Engineer: A histidine sits on a helix of the target, beside an arginine and just ahead of a hydrophobic patch. The protein is UPF0102 protein H0T91_12725, from Actinomycetes, and the binder is a nanobody, numbered sequentially along its chain.

Target: MADGGTGRVGRGADGYVPGPHRPGRQEVGALGEDLAVAELEQQGMEILARNWRCKMGEIDIVALEAAGERRTLVFCEVKCRTGLAFGLPLESITHAKLRKLRHLAAHWLVTQQVHAQDIRLDAIGVVMLPGEPPALTHVRGIG

Starting nanobody: DVQLVESGGGLVQPGGSLRLSCAASESISGFIHMAWYRQGPGEQRELVAVIFDDGPTYYADSVKGRFTISRDNAKNMVYLLMSNLRPEDTAVYYCNRLNRGPWGQGTQVTVSS

The predicted pose of the binder on its target:
């Protein structure tokens, strides 16, 4: 219920159904990120940053996971799809993208200096099929 | 487990320079990143510099422009060249990967007049 639940859900003929009127890539990405944030929070993580940008690119989510006395900084990539024609969302995370995320994480760490015992790169895939609840897959430790 | 041994610390005057070395017990050519940390008296360990296996480097703002991290995969060594040292750089310096792992004993750097 994070967005206040206003009546902006225009399900009309050009909403989430297959056809010429689909949500744009940016809108799909924003919805997927909101779902990913909610999933991480439900797991007990604290969200430290969203869409953190620097000259090299962007980190979708930075979160802090505490398990007992152990604190882990989690750098999370979010991939969202409205169908499975091109495979599962997480299949699109390439070696090059993973490497870029490592560089972004290093940059974040040297600038923010948040203390944790561990660092982990995660990914969340979101599949949004028409007429179904969103399906999320959280892969802990992608590289 | 990879053992990392830091050396090259010492007492130096403000404005001086030191070169720290980190010797690894195994090949580092497969390590995607190596880093230097430091811990001052009563402080938490601070990430100082990171170097990736493909060359890019990242520095904390407190040392940017004064410190240079480098690595020599053939010799299994990581270095930290420190110049224009200040009293606030006084700390035990540690070498490690960004992942948590065993910490070595570190090497003490003391900057005082």
């Amino acid at each position: 219920m994070a967005d206040g639940g206003t009546g902006r859900v225009g399900r009309g003929a050009d909403g989430y159904v297959p056809g010429p009127h689909r949500p744009g890539r940016q809108e799909v990405g924003a919805l997927g990120e909101d779902l990913a944030v909610a999933e991480l929070e439900q797991q007990g993580m604290e969200i430290l940053a969203r869409n953190w940008r620097c000259k090299m690119g962007e980190i979708d989510i930075v979160a802090l996971e505490a398990a007992g006395e152990r604190r882990t900084l989690v750098f999370c990539e979010v991939k969202c799809r409205t169908g499975l024609a091109f495979g599962l969302p997480l299949e699109s995370i390439t070696h090059a993208k993973l490497r870029k995320l490592r560089h972004l994480a290093a940059h974040w760490l040297v600038t923010q200096q948040v203390h944790a015992q561990d660092i982990r790169l995660d990914a969340i895939g979101v599949v949004m099929l028409p007429g179904e609840p969103p399906a999320l897959t959280h892969v802990r430790g992608i590289g | 487990d990879v053992q990392l041994v830091e050396s090259g610390g010492g007492l130096v005057q403000p404005g001086g320079s030191l070169r720290l070395s980190c010797a690894a017990s195994e090949s580092i050519s497969g390590f995607i990143h190596m880093a230097w940390y430091r811990q001052g008296p009563g402080e938490q360990r601070e990430l100082v510099a990171v170097i990736f296996d493909d060359g890019p480097t990242y520095y904390a703002d407190s040392v940017k422009g004064r410190f240079t991290i480098s690595r020599d995969n053939a010799k299994n060594m990581v270095y930290l060249l420190m110049s224009n040292l200040r009293p606030e750089d006084t700390a035990v310096y540690y070498c490690n990967r960004l992942n948590r792992g065993p910490w070595g004993q570190g090497t003490q750097v003391t900057v005082s007049s």

Analyst: Every structure and outcome here is computed, and none is backed by experiment. The binder's CDR2 lies against the helix around that histidine, target H103, while CDR3 reaches target Q117 to I119.

Engineer: With the starting design as the reference, how does I32T+D53T+Y58L fare?

Analyst: It is predicted to be strongly deleterious, with no reliable pose. It removes a salt bridge to target R99, alters a contact with R102, and takes away the tyrosine that spans target M56, H103, A106, H107 and V110. The blame cannot be divided.

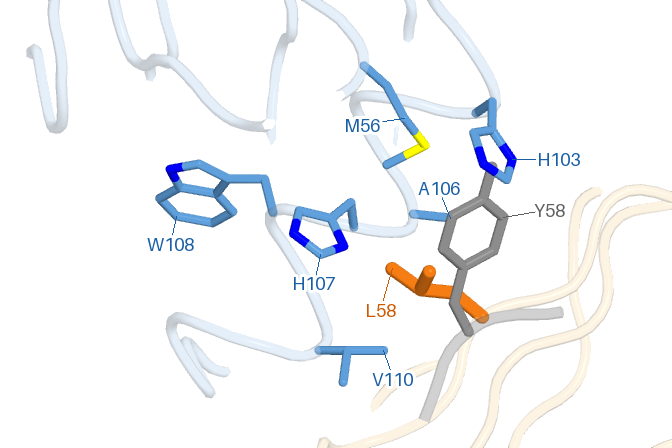
Y58L near target M56, H103 and V110, with the old side chain gray, the new one orange and target residues blue. Dashes in these pictures mark polar contacts in a single prediction; only those that persist from model to model count as bonds in the text.

Engineer: And I32L+D54S+Y58L?

Analyst: Again the prediction is strongly deleterious, and the binder finds no clear placement. The other aspartate paired with target R99 goes, and leucine cannot make the tyrosine's hydrogen bond to target H103.

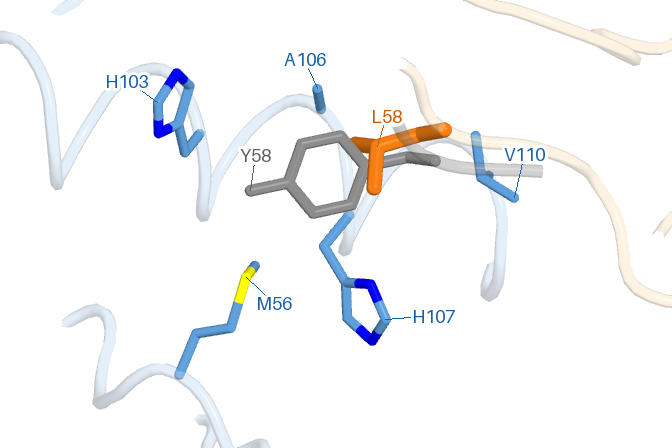
Y58L beside target H103, A106 and H107.

Engineer: What about F52W+P56K+Y59N?

Analyst: A strongly deleterious effect is predicted, without a trustworthy pose. Binder F52 rests on target R102, H103 and A106, and P56 on H103. Tryptophan may crowd that spot, and lysine adds positive charge near an already basic helix.

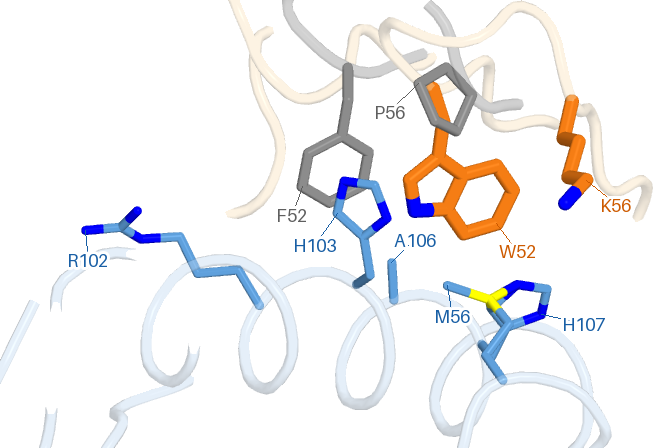
F52W and P56K by target R102, H103 and A106.

Engineer: F52W+Y58K+L98F?

Analyst: This mutant is predicted to be severely deleterious, and its placement is uncertain. It changes both aromatics on the helix and enlarges the leucine against target L109 and I119, so several contacts are at risk together.

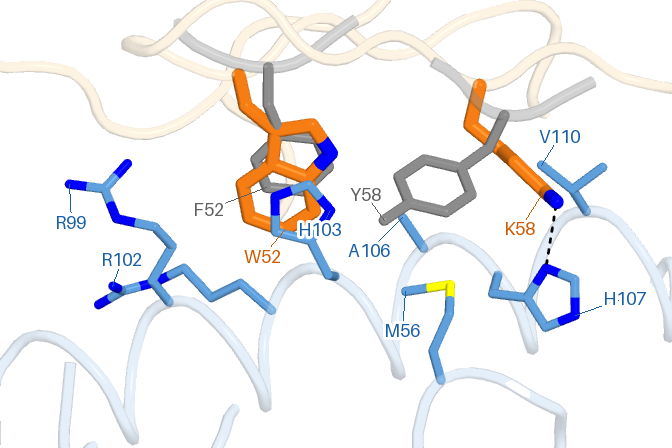
Y58K and F52W facing target M56, R102, H103 and V110.

Engineer: What does G30R+P56I+N99L do?

Analyst: It is predicted to be beneficial and becomes the reference. Binder L99 packs on target I119, which asparagine only grazed, and I56 keeps the contact with target H103. Binder R30 has no stable partner, and R100 lets go of target Q117. Added hydrophobic contact may help, but no mutation is isolated.

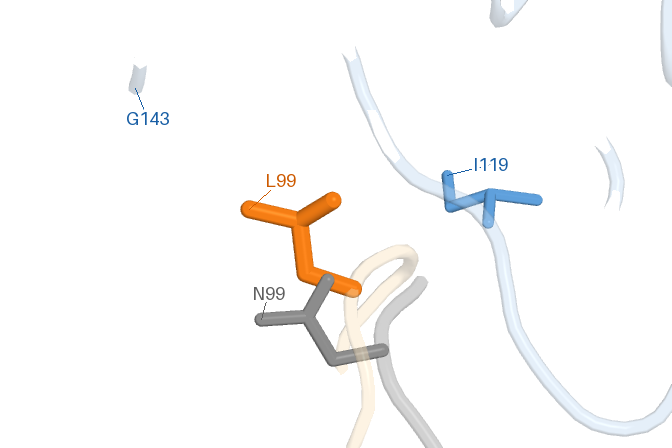
N99L near target I119.

Engineer: D54K by itself?

Analyst: That is predicted to be strongly deleterious, leaving no dependable pose. The aspartate forms a salt bridge with target R99, so lysine presumably turns attraction into repulsion.

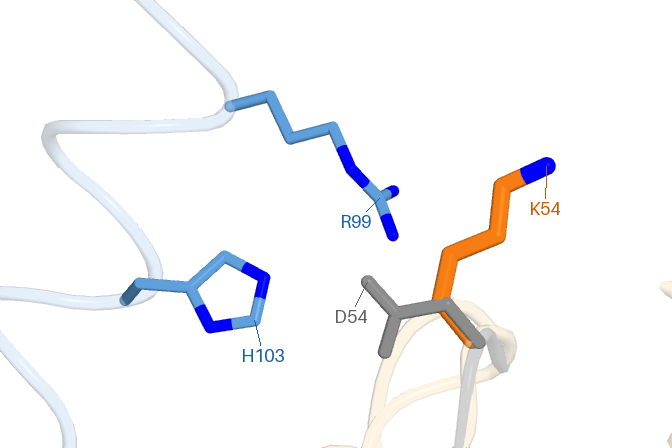
D54K, laid onto the earlier design's pose, with target R99 and H103.

Engineer: And F52M alone?

Analyst: The prediction is beneficial, so we carry it forward. Methionine keeps target R102 and H103, though not A106. Binder H33 gains a hydrogen bond to the target R102 backbone and V50 packs on A106, while binder L98 and L99 each lose a contact. A flexible side chain may let its neighbors settle against the helix.

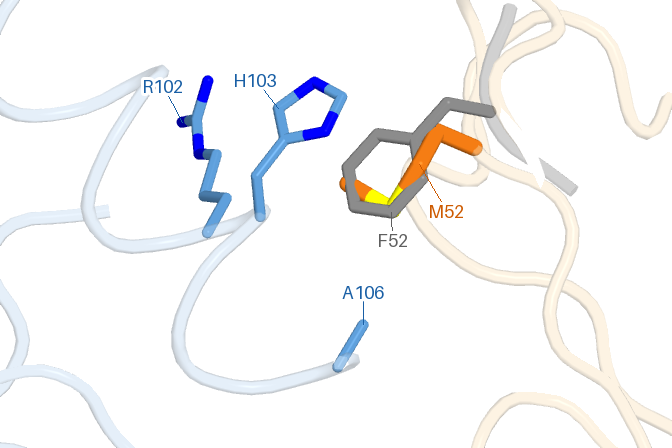
F52M against target R102, H103 and A106.

Engineer: How about D54Y+I56V+Y59T?

Analyst: It is predicted to be highly deleterious, and no convincing pose emerges. Binder D54 now has both a salt bridge to target R99 and a hydrogen bond to H103. Losing its charge is a plausible cause, though two other mutations accompany it.

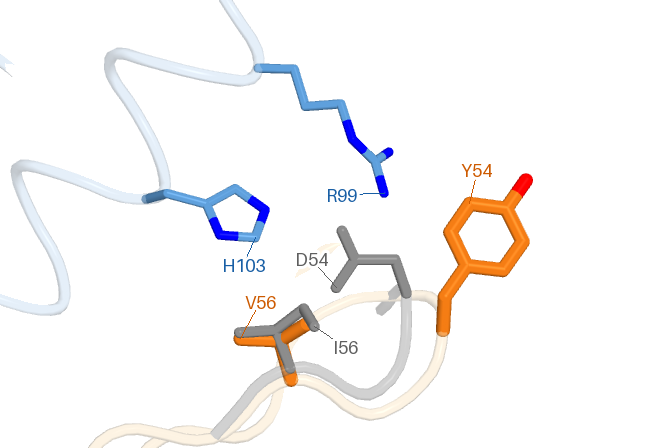
D54Y and I56V near target R99 and H103.

Engineer: R100K?

Analyst: This one is predicted to be neutral, and the reference stays. Lysine preserves the salt bridge to target D118, packs on it, and adds a hydrogen bond to the I119 backbone, without evident gain.

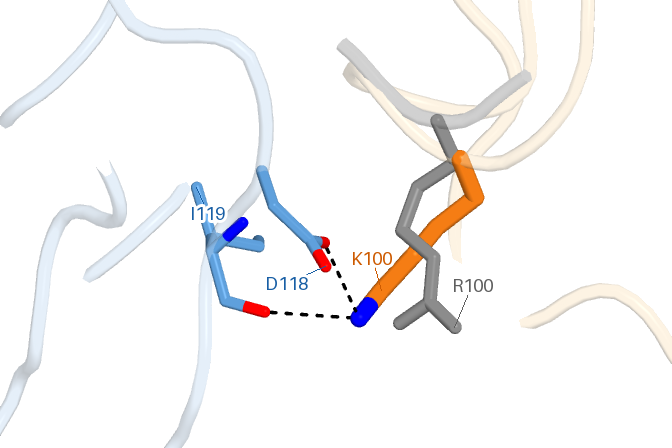
R100K beside target D118 and I119.

Engineer: What of S29A+M52F+R100K?

Analyst: The combination is predicted to be deleterious. Phenylalanine regains target A106, but binder H33 loses its backbone hydrogen bond, and K100 only brushes target Q117. Binder position 29 has no lasting contact either way. The result fits the earlier preference for methionine.

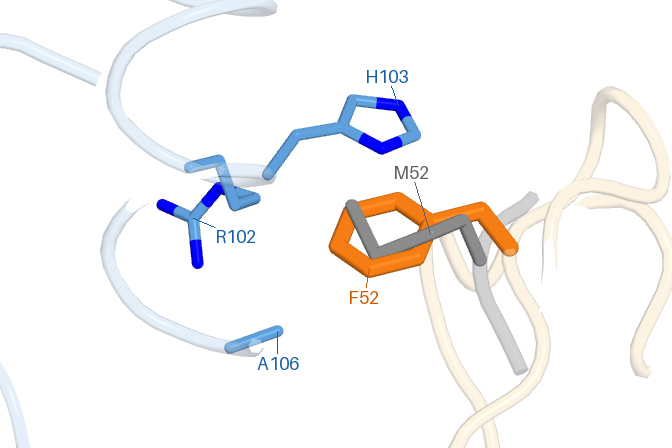
M52F with target R102, H103 and A106.

Engineer: I32F+H33Q+R100K?

Analyst: A beneficial effect is predicted, making this the reference. Binder F32 packs on target R102, as isoleucine did, while Q33 gives up the hydrogen bond there. Binder K100 holds target D118 and the I119 backbone, and L98 gains target A106. Since R100K alone is neutral, the CDR1 mutations probably contribute, perhaps through an aromatic ring lying against arginine.

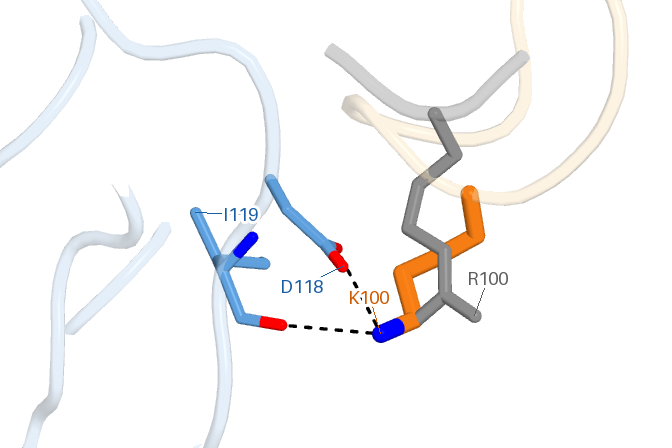
R100K next to target D118 and I119.

Engineer: Then D53S+I56V+L99I?

Analyst: It is predicted to be strongly deleterious. Serine loses the salt bridge to target R99, while valine still touches H103. Binder position 99 shifts from target Q117 and D118 to D118 and I119, and K100 loses its backbone hydrogen bond. Either polar loss could matter.

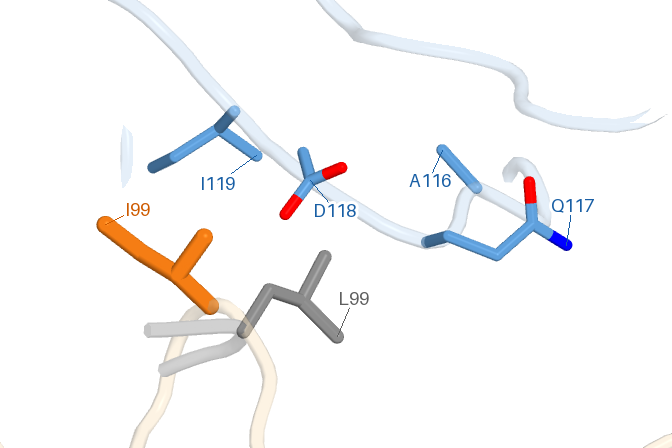
L99I along target Q117, D118 and I119.

Engineer: R30N+F32I+L99P?

Analyst: Deleterious is the prediction. Binder position 30 stays unengaged and I32 still meets target R102. Proline keeps only target Q117, however, and binder K100 loses both its salt bridge and its hydrogen bond.

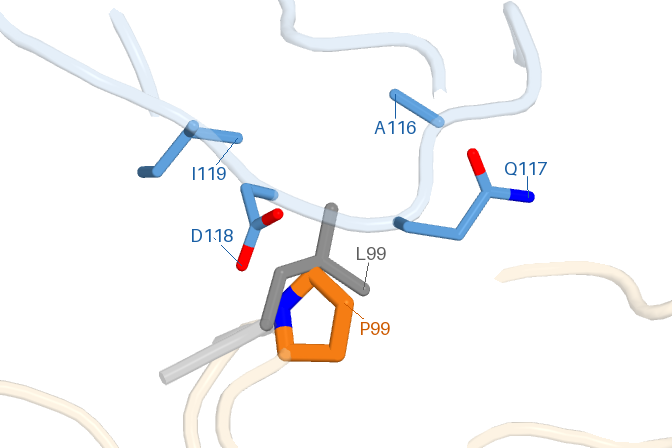
L99P near target Q117 and D118.

Engineer: How does D54E+Y58R+Y59N compare?

Analyst: It is predicted to be markedly deleterious. Glutamate retains both polar contacts, and binder position 59 still only skims target V110. Arginine at 58 loses target H103 and A106, and binder M52 comes off target R102, so the missing tyrosine is the likeliest cause.

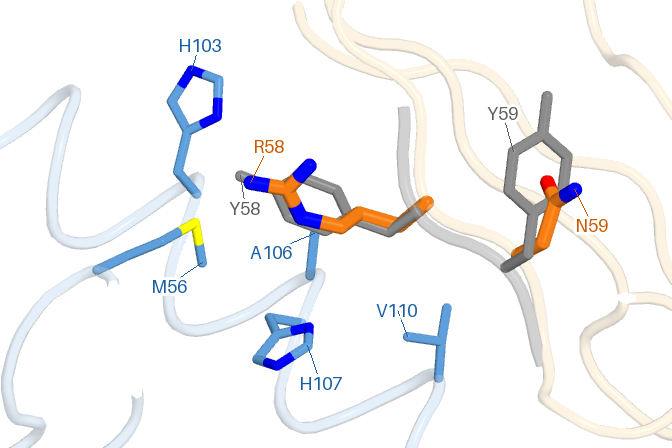
Y58R and Y59N by target M56, H103, H107 and V110.

Engineer: V50Y on its own?

Analyst: The predicted effect is strongly deleterious. Valine scarcely reaches target A106 and V110, whereas tyrosine packs on both and on H107. But the pose shifts, and although binder F32 gains contacts, framework Q44 loses target H115 and L47 loses L109 and its backbone hydrogen bond to Q113. The large ring seems to pry the framework away.

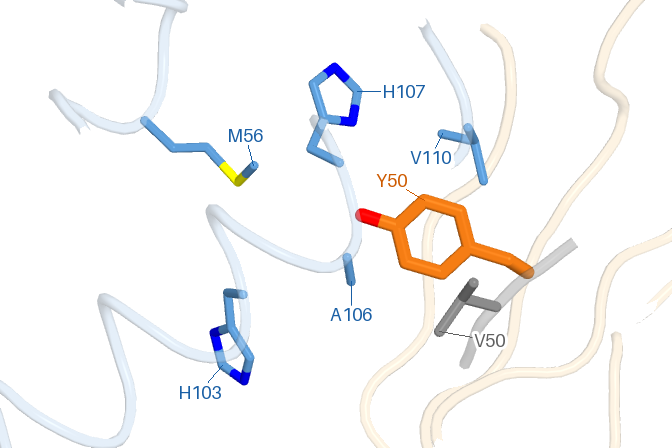
V50Y against target A106, H107 and V110.

Engineer: And L99P alone?

Analyst: It is predicted to be deleterious. Packing on target D118 disappears, along with the links from binder K100 to target D118 and I119. Proline probably constrains CDR3 and misplaces the neighboring lysine, which could also explain the earlier mutant containing it.

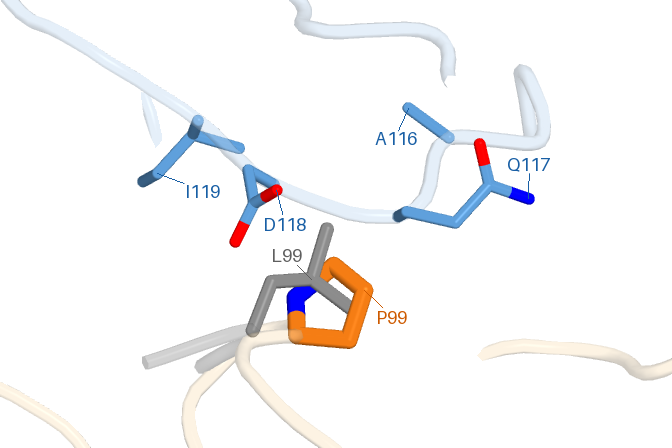
L99P beside target Q117, D118 and I119.

Engineer: Y58D+Y59R+L98I?

Analyst: This mutant is predicted to be strongly deleterious. Aspartate hydrogen-bonds to target H107 and keeps V110, but abandons M56, H103 and A106. Binder I98 hardly reaches the patch that leucine covers, and R59 remains marginal. Binder M52, D54 and K100 each lose a contact too, suggesting a general loosening.

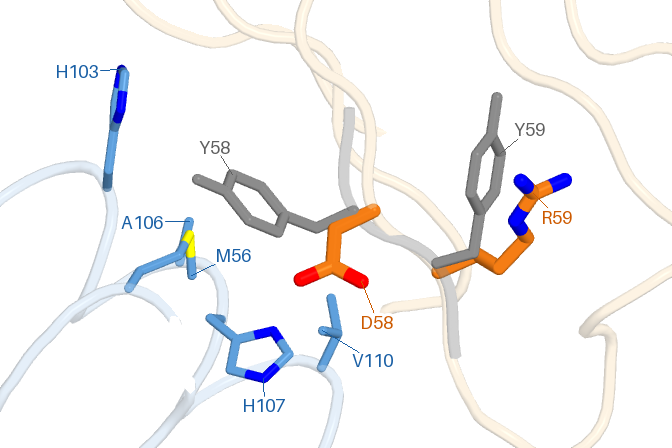
Y58D and Y59R near target H103, H107 and V110.

Engineer: What about M52P+I56V+Y58W?

Analyst: The outcome is predicted to be strongly deleterious, with a different pose. Binder P52 and V56 move to target V110, while W58 lies on target L109, V110, Q113 and A116 and hydrogen-bonds to the V114 backbone. All three leave target H103, and the new contacts apparently do not compensate.

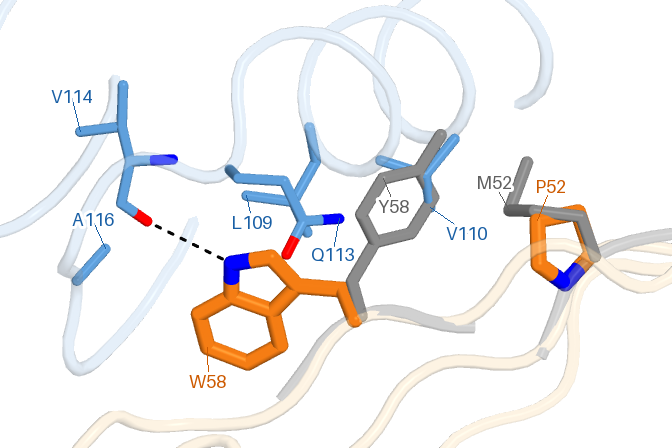
Y58W and M52P, with the old binder laid onto the new pose, near target L109, V110 and Q113.

Engineer: Which design comes out best overall?

Analyst: The one carrying G30R+I32F+H33Q+F52M+P56I+N99L+R100K. Its modelled interface is confident, and it is predicted to be far better than the start.

Final nanobody: DVQLVESGGGLVQPGGSLRLSCAASESISRFFQMAWYRQGPGEQRELVAVIMDDGITYYADSVKGRFTISRDNAKNMVYLLMSNLRPEDTAVYYCNRLLKGPWGQGTQVTVSS

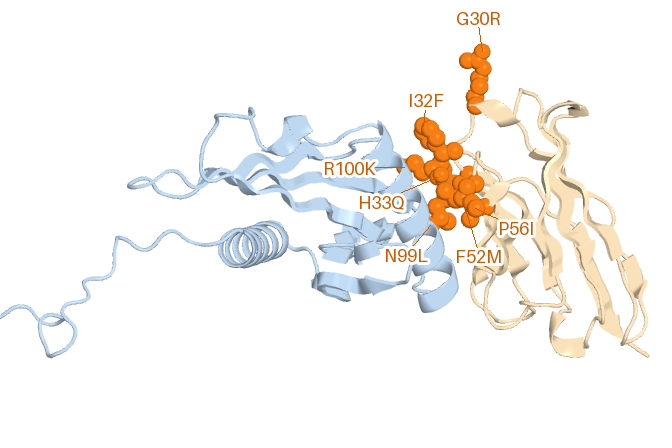
The final complex, with the target pale blue, the binder pale orange and side chains that differ from the start as orange spheres.

Engineer: So what does this target want from a binder?

Analyst: The predictions favor acidic side chains at binder positions 53 and 54, facing target R99, and a tyrosine at 58 that covers the helix and hydrogen-bonds to target H103. Every mutant replacing that tyrosine does much worse, though each carries other mutations. Methionine is preferred over phenylalanine at binder 52, with hydrophobic F32 and I56 against target R102 and H103.

Binder L47 and L98 cover the hydrophobic patch around target L109, while L99 and a basic residue at 100 engage target D118. The predictions argue against positive charge at binder 54, a bulky ring at 50 and proline at 99, and against extra contacts that come at the cost of the pose.